The target is a carrier domain-containing protein from Propionibacteriales, possibly just one domain of it. The site spans a helical stretch near the N-terminus, an acidic loop with its flanking helices, and the C-terminal end.

Target sequence: MTLPTPDITSVTTQDAWDAELRSALDGLLADDALAAAFAAPDSDVFALGLDSVRAFELLDRLLDAGADIDFGEFTRRPTVSYLREQGLQIQP

The binder is a nanobody, numbered sequentially along its chain.

Starting sequence: QVQLQESGGGLVQPGGSLRLSCAASGSISRLFFVGWYRQDPGKGRELVALIYRVGIIEYAGSVKGRFTISRDNAKNTVYLEMSSLKPEDTAVYYCNAIRLGRGGLSENFWGQGTQVTVSS

The predicted pose of the binder on its target:
Amino acid sequence: MTLPTPDITSVTTQDAWDAELRSALDGLLADDALAAAFAAPDSDVFALGLDSVRAFELLDRLLDAGADIDFGEFTRRPTVSYLREQGLQIQP
Amino acid sequence: QVQLQESGGGLVQPGGSLRLSCAASGSISRLFFVGWYRQDPGKGRELVALIYRVGIIEYAGSVKGRFTISRDNAKNTVYLEMSSLKPEDTAVYYCNAIRLGRGGLSENFWGQGTQVTVSS
């Protein structure tokens, strides 16, 4: 019997991951910067006020949610778009 | 790893109620979502309800207003309260959970299933 595959590409699943990202960034960016980062998801969050200490804290919070993100890769593309890509893959 | 154990299935008359439980061997607060799928013999799976780590809940249209999903993190258990049951709800109900994995990969866990039969 083939195991059923959950629909992880649903709008609800994407909304749930965005909620995790917003929660993880809360308090690490000013409220207006946080809103800007999500309104323009290719924006550089360091330019929006995220410093390197808070970037480590962000990734630590996301690790608690189960997403193990490489710091070096994040600093090459420090955007909400990149973070969105990290949470919604199923192992083959 | 995470093991999921369903209970609470059985035979019930139309219009009746059942409560399904899904007990996890680990903390459910670290799972991206936990929920329920169902499957009739010879048919594909159907989503019933999911509860996400952040508290977002999703129901299939066919069960909205009749089924309620909830969780108790202290007991590592997710519940499905089923009311106004119909013969069409007859199926094996499976608990399902996703944990986000390393490098963006996710781990998918399934229970063994519990039979729900709605018949007069």

Structures and outcomes here are computed, not measured. Each trial makes substitutions in the template, the best design so far, and is compared with it. The starting design cannot be placed confidently on the target, so its contacts are unknown.

## Trial 1: positions 32 and 106

What does Phe32→Tyr/Ser106→Thr do, adding a hydroxyl in CDR1 and a methyl in CDR3? The pair is computed to be unfavorable. The placement stays uncertain, so contacts offer no explanation.

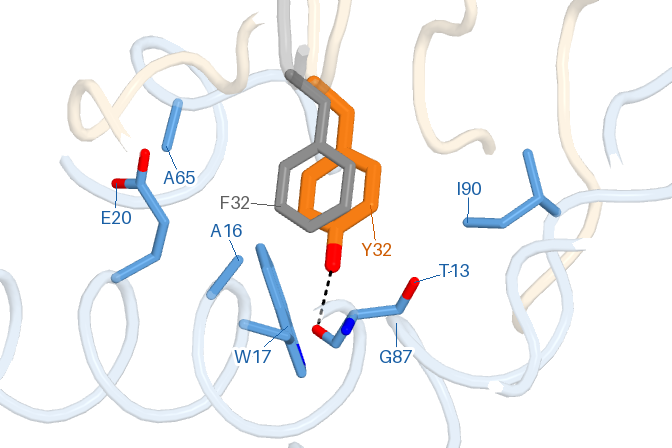
Phe32→Tyr near target Thr13, Ala16 and Trp17, with the old side chain gray, the new one orange and target residues blue. Here and below, any dashes link polar atoms that lie close in one sampled model; the discussion ignores those that don't recur across predictions.

## Trial 2: positions 32 and 101

How does Phe32→Tyr/Gly101→Lys fare, pairing that hydroxyl with a positive charge in CDR3? Predicted affinity decreases, again without a reliable pose to interpret.

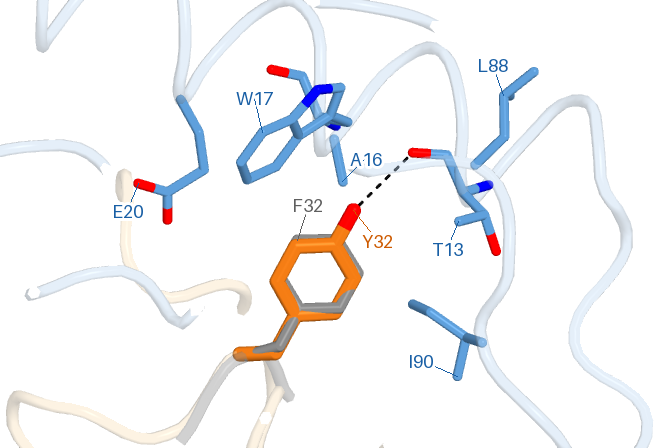
Phe32→Tyr near target Trp17, Glu20 and Ile90.

## Trial 3: positions 53 and 100

What follows from Arg53→Leu/Leu100→Thr, which removes a CDR2 charge and shortens a CDR3 side chain? This is computed to be unfavorable. The binding mode remains unresolved, and the starting design stays the template.

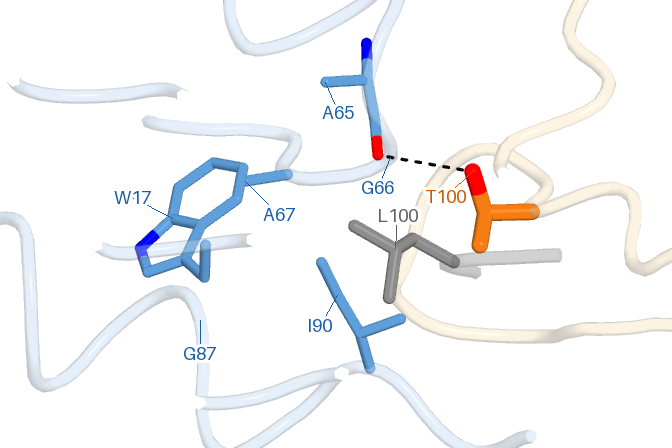
Leu100→Thr near target Trp17, Ala67 and Ile90.

## Trial 4: positions 33 and 101

What about Phe33→Arg/Gly101→Val, which charges CDR1 and stiffens CDR3? Predicted affinity increases, and this becomes the template. A credible pose appears: Arg33 rests against target Pro92 and hydrogen-bonds to its backbone, while Val101 grazes target Gly66. An anchor at the target's C-terminus or a less flexible loop could be responsible.

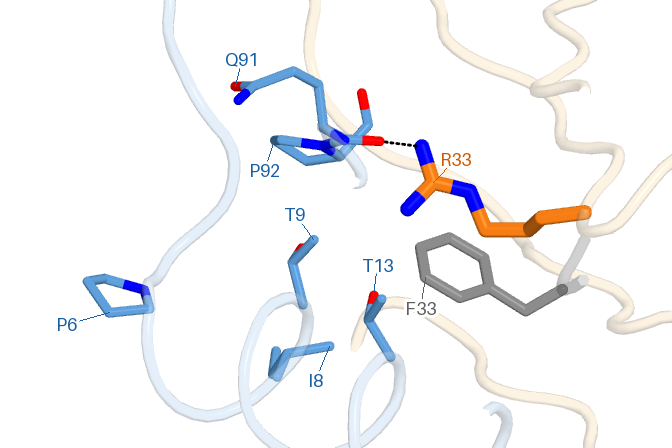
Phe33→Arg near target Gln91 and Pro92.

## Trial 5: positions 32 and 54

How does this template take Phe32→Tyr/Val54→Lys? Phe32 packs against target Thr13, Ala16, Trp17 and Ile90, and Val54 in CDR2 against Ala16, Ala19 and Glu20. Predicted affinity decreases sharply. No dependable pose survives, perhaps because both substitutions bring polar groups onto a largely nonpolar patch.

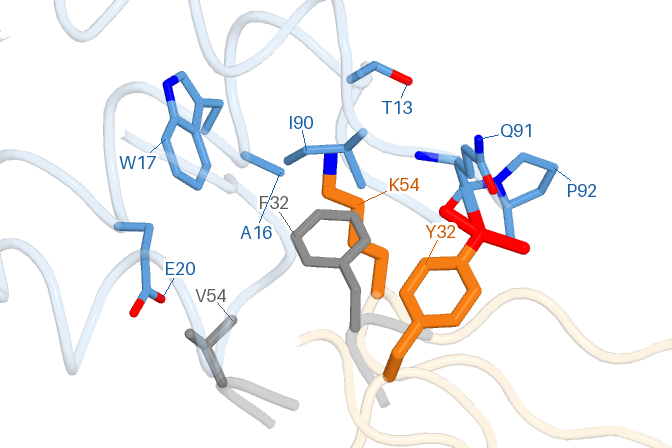
Phe32→Tyr/Val54→Lys with target Thr13, Ala16, Trp17 and Glu20.

## Trial 6: positions 58 and 104

What is the effect of Glu58→Asp/Gly104→Arg? Glu58 in CDR2 lies against target Thr12, and Gly104 in CDR3 skims Gln86, Gly87, Gln89 and Ile90. The pair is computed to be unfavorable. Arg104 packs against Gln89, but Asp58 hardly reaches Thr12. The shorter acid or the loss of glycine's flexibility may be the cost.

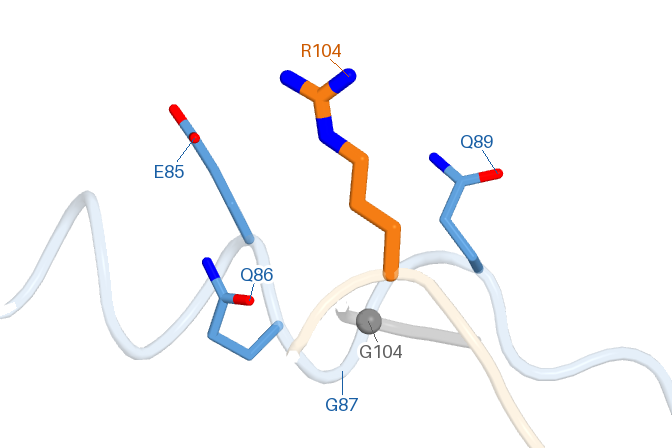
Gly104→Arg near target Gln86, Gly87 and Gln89.

## Trial 7: positions 31 and 102

What happens with Leu31→Phe/Arg102→Ser? Leu31 in CDR1 has no consistent contact, while Arg102 in CDR3 forms salt bridges with target Asp68 and Asp70. Predicted affinity increases greatly, and both substitutions enter the template.

Phe31 only brushes target Ala65 and Gly66. Ser102 hydrogen-bonds to the backbone of Asp68 and Asp70, Leu100 gains backbone hydrogen bonds with Gly66 and Asp68, and Phe32 now reaches Glu20. Serine may let CDR3 settle against the target's loop, with backbone pairing outweighing the lost salt bridges, though Phe31 could also contribute.

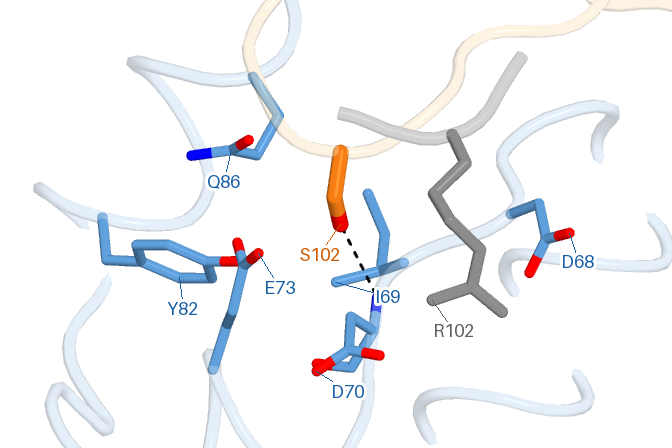
Arg102→Ser beside target Asp68, Ile69 and Asp70.

## Trial 8: positions 33 and 101

How much does Arg33→Tyr/Val101→Gly matter? Arg33 now only lightly contacts target Ile90 and Gln91, and Val101 grazes Asp68. The pair is computed to be strongly unfavorable. The binder shifts: Tyr33 meets target Pro6, and despite some new CDR3 packing, the Arg30 salt bridge to target Asp64, Phe32's contact with Ile90 and Glu58's hydrogen bond to Thr12 disappear. Lightly touching residues may still help set the pose.

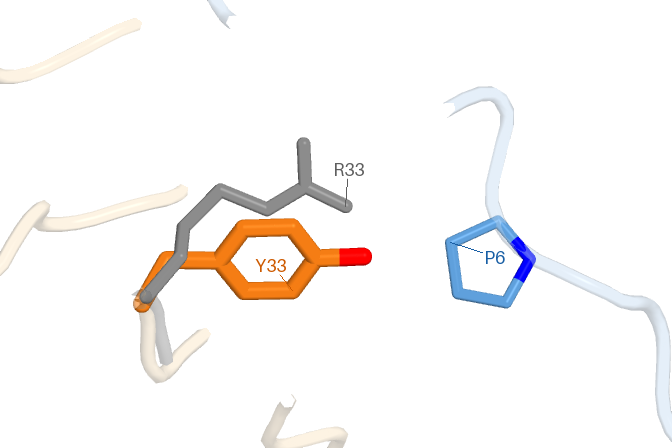
Arg33→Tyr near target Pro6, with the old binder laid onto the new pose.

## Trial 9: positions 52 and 102

Where does Tyr52→Glu/Ser102→Phe lead? Tyr52 in CDR2 covers target Thr12, Thr13 and Ala16 and hydrogen-bonds to Thr13; Ser102 bonds to the acidic loop's backbone. Predicted affinity decreases steeply, and the placement becomes uncertain. Glutamate probably cannot replace the ring's packing, and phenylalanine may suit the acidic loop poorly.

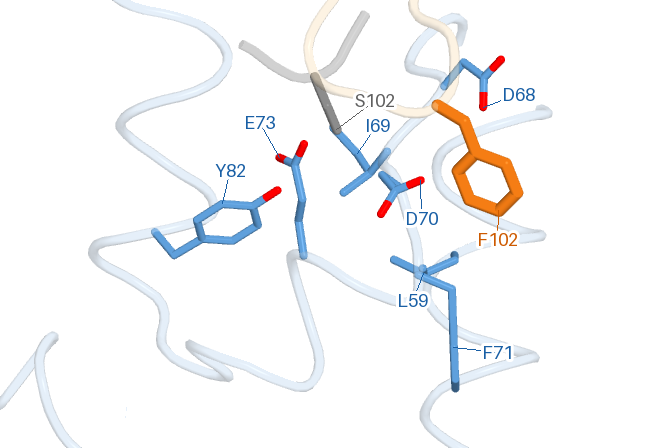
Ser102→Phe near target Asp68 and Asp70, with the variant laid onto the template's pose.

## Trial 10: positions 58 and 100

What comes of Glu58→Asp/Leu100→Gln? Glu58 touches target Thr9 and hydrogen-bonds to Thr12. Leu100 nestles against Trp17, Ala67 and Ile90 while pairing with the loop backbone. The result is computed to be very unfavorable.

In a shifted pose, Asp58 scarcely contacts Thr12. Gln100 lies against target Gly66, Gly87 and Leu88 and bonds to the Gln86 backbone, while Ser102 loses its backbone bond with Asp68. A polar amide probably fits leucine's hydrophobic niche badly, and the shorter acid may add to the loss.

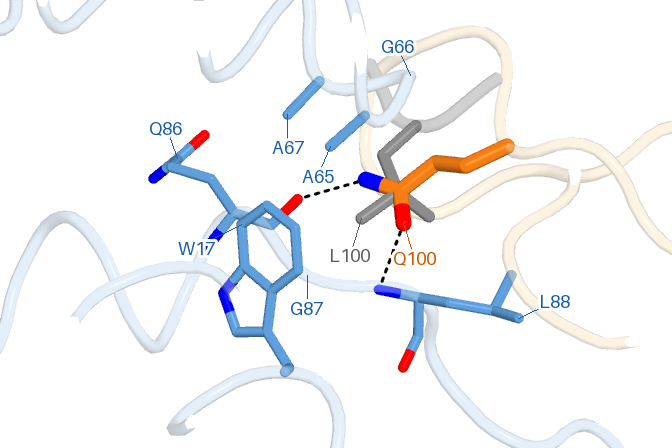
Leu100→Gln with target Trp17, Gly66, Gln86 and Leu88.

## Trial 11: positions 32 and 52

What if aromatics become aliphatic, in Phe32→Leu/Tyr52→Ile? Phe32 spans target Thr13, Ala16, Trp17, Glu20 and Ile90, and Tyr52 covers Thr12, Thr13 and Ala16. Predicted affinity decreases markedly. The binder moves, leaving Leu32 on Ala16, Trp17 and Leu88 and Ile52 on Ala16 alone. Arg30 loses its salt bridge, and binder Arg53 approaches the like-charged target Arg61. Hydrophobicity without the rings' breadth seems insufficient.

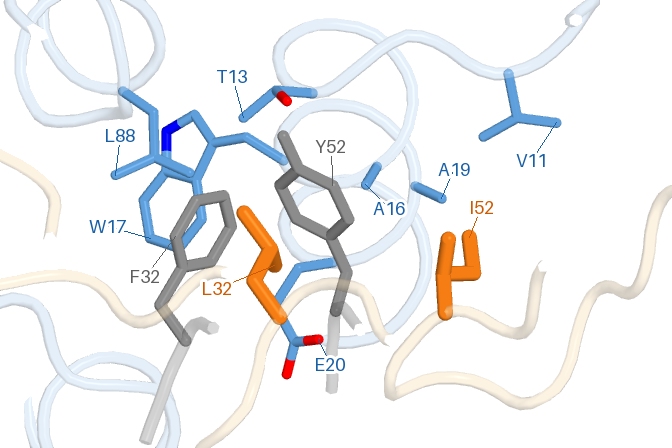
Phe32→Leu/Tyr52→Ile with target Thr13, Ala16, Trp17 and Leu88.

## Trial 12: positions 31 and 56

How is Phe31→His/Ile56→Leu received? Phe31 brushes target Ala65 and Gly66, and Ile56 in CDR2 sits against Asp15 and Ala16. The pair is computed to be highly unfavorable. No trustworthy pose remains, and the earlier contacts do not explain so large an effect from such modest substitutions.

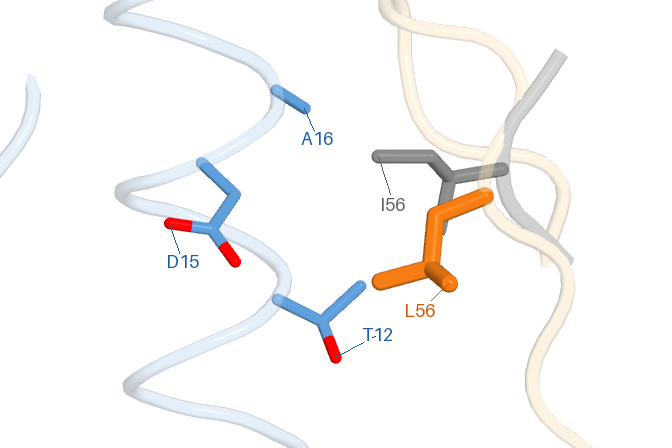
Ile56→Leu near target Thr12, Asp15 and Ala16, with the variant laid onto the template's pose.

## Trial 13: positions 52 and 102

What do the valines of Tyr52→Val/Ser102→Val do? Tyr52 hydrogen-bonds to target Thr13, and Ser102 to the Asp68 and Asp70 backbone. Predicted affinity decreases greatly, and the model cannot place the binder reliably. Both sites lose a hydroxyl, and valine likely covers too little of the helix at 52.

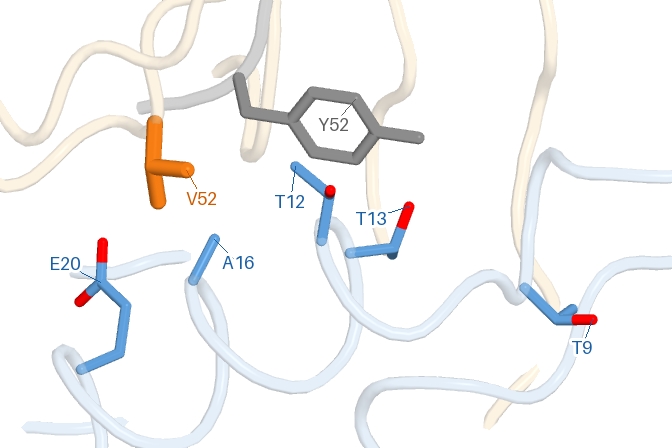
Tyr52→Val near target Thr12, Thr13 and Ala16.

## Trial 14: positions 52 and 100

How does Tyr52→Pro/Leu100→Phe compare? Tyr52 lies along the target's N-terminal helix, and Leu100 sits among Trp17, Ala67 and Ile90. This is computed to be strongly unfavorable, with no convincing pose. Proline may distort CDR2, and phenylalanine may overfill leucine's niche.

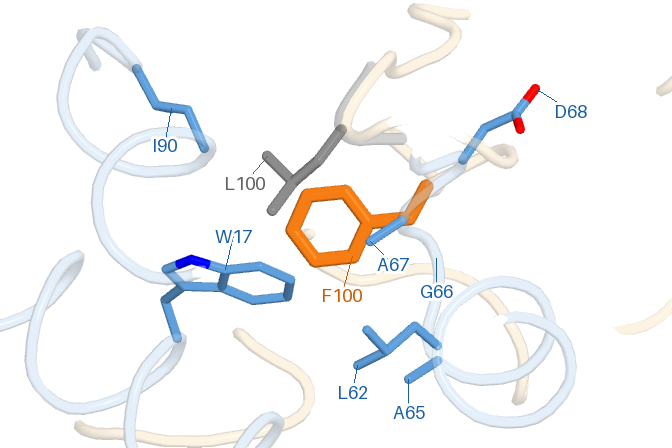
Leu100→Phe near target Trp17, Ala67 and Ile90, with the variant laid onto the template's pose.

## Trial 15: positions 52 and 103

What results from Tyr52→Glu/Gly103→Leu? Tyr52 packs around target Thr13, and the Gly103 backbone in CDR3 hydrogen-bonds to target Gln86. Predicted affinity decreases sharply, leaving the pose undefined. Losing the tyrosine could suffice, though leucine may also hinder a backbone shape that glycine allows.

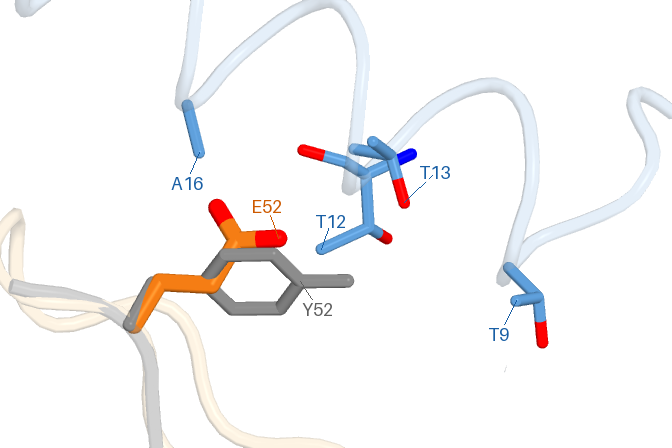
Tyr52→Glu near target Thr12, Thr13 and Ala16, with the variant laid onto the template's pose.

## Trial 16: positions 98 and 101

What does Ile98→Leu/Val101→Leu do in CDR3? Ile98 just reaches target Ile90, and Val101 grazes Asp68. The pair is computed to be favorable and is carried forward. Leu98 packs against Ile90, Leu101 lightly touches Asp68 and Gln86, and Arg33 gains a hydrogen bond to the target Gln91 backbone. A closer fit at the target's C-terminal end is a plausible reason, though neither leucine is tested alone.

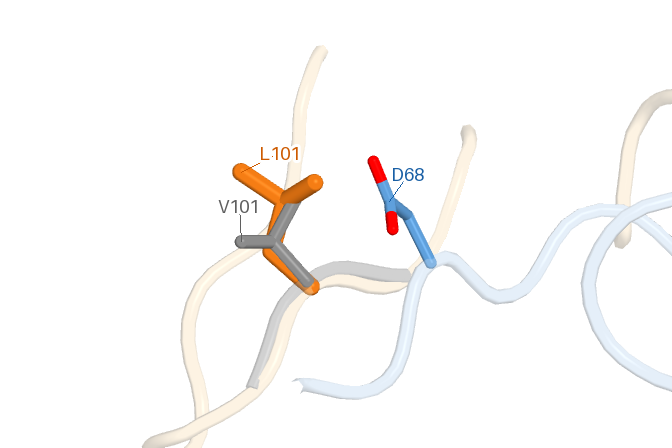
Val101→Leu beside target Asp68.

## Trial 17: positions 29 and 102

What is the outcome of Ser29→Phe/Ser102→Ile? Ser29 in CDR1 makes glancing contact with target Asp64, and Ser102 bonds to the Asp68 and Asp70 backbone. Predicted affinity decreases steeply, and the placement is no longer reliable. Both substitutions put hydrophobic bulk beside target acids, which may be the problem.

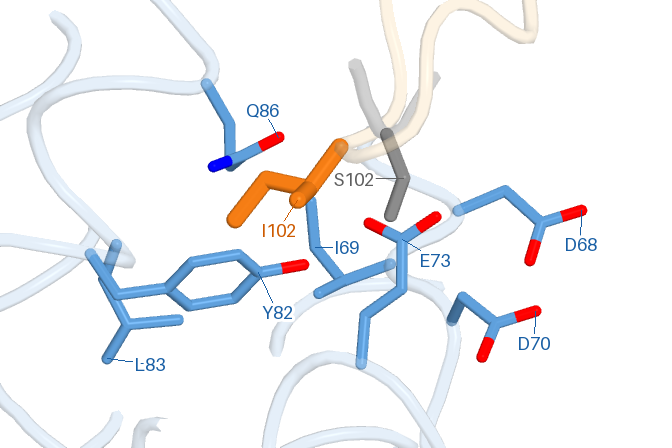
Ser102→Ile near target Asp68 and Asp70, with the variant laid onto the template's pose.

## What the target wants

The best design comes from trial 16 and carries Leu31→Phe/Phe33→Arg/Ile98→Leu/Gly101→Leu/Arg102→Ser. Its interface is modelled confidently, and its predicted affinity is far above the starting design's.

Final sequence: QVQLQESGGGLVQPGGSLRLSCAASGSISRFFRVGWYRQDPGKGRELVALIYRVGIIEYAGSVKGRFTISRDNAKNTVYLEMSSLKPEDTAVYYCNALRLLSGGLSENFWGQGTQVTVSS

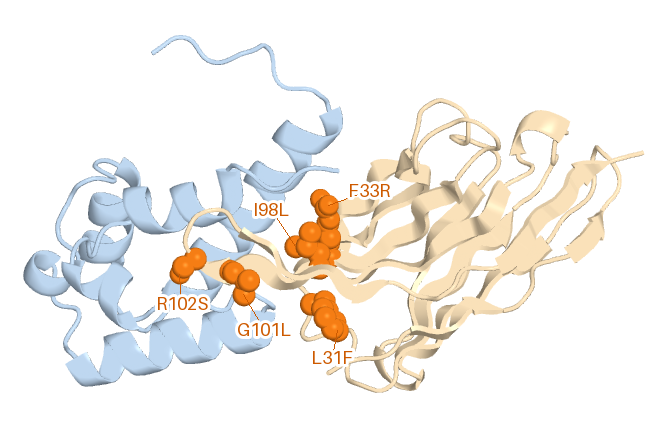
The final complex, with the target pale blue, the binder pale orange and side chains that differ from the start as orange spheres.

On the target's N-terminal helix, the predictions favor aromatic rings at binder positions 32 and 52, supported by nonpolar Val54 and Ile56. Glu58 has the length to hydrogen-bond with target Thr9. Around this patch, Arg30 and Arg53 form salt bridges with target Asp64 and Glu20.

Along the acidic loop, they favor backbone pairing by Leu100 and a small, polar Ser102, with the leucine side chain tucked against target Trp17, Ala67 and Ile90. At the C-terminal end, Gly103 bonds to target Gln86, Leu98 packs against Ile90, Arg33 bonds to the Gln91 backbone, and framework Tyr37 meets Pro92.

The predictions disfavor replacing Phe32, Tyr52 or Leu100, shortening Glu58, and putting hydrophobic side chains at 102. Because every trial pairs its substitutions, these preferences for individual positions remain inferences.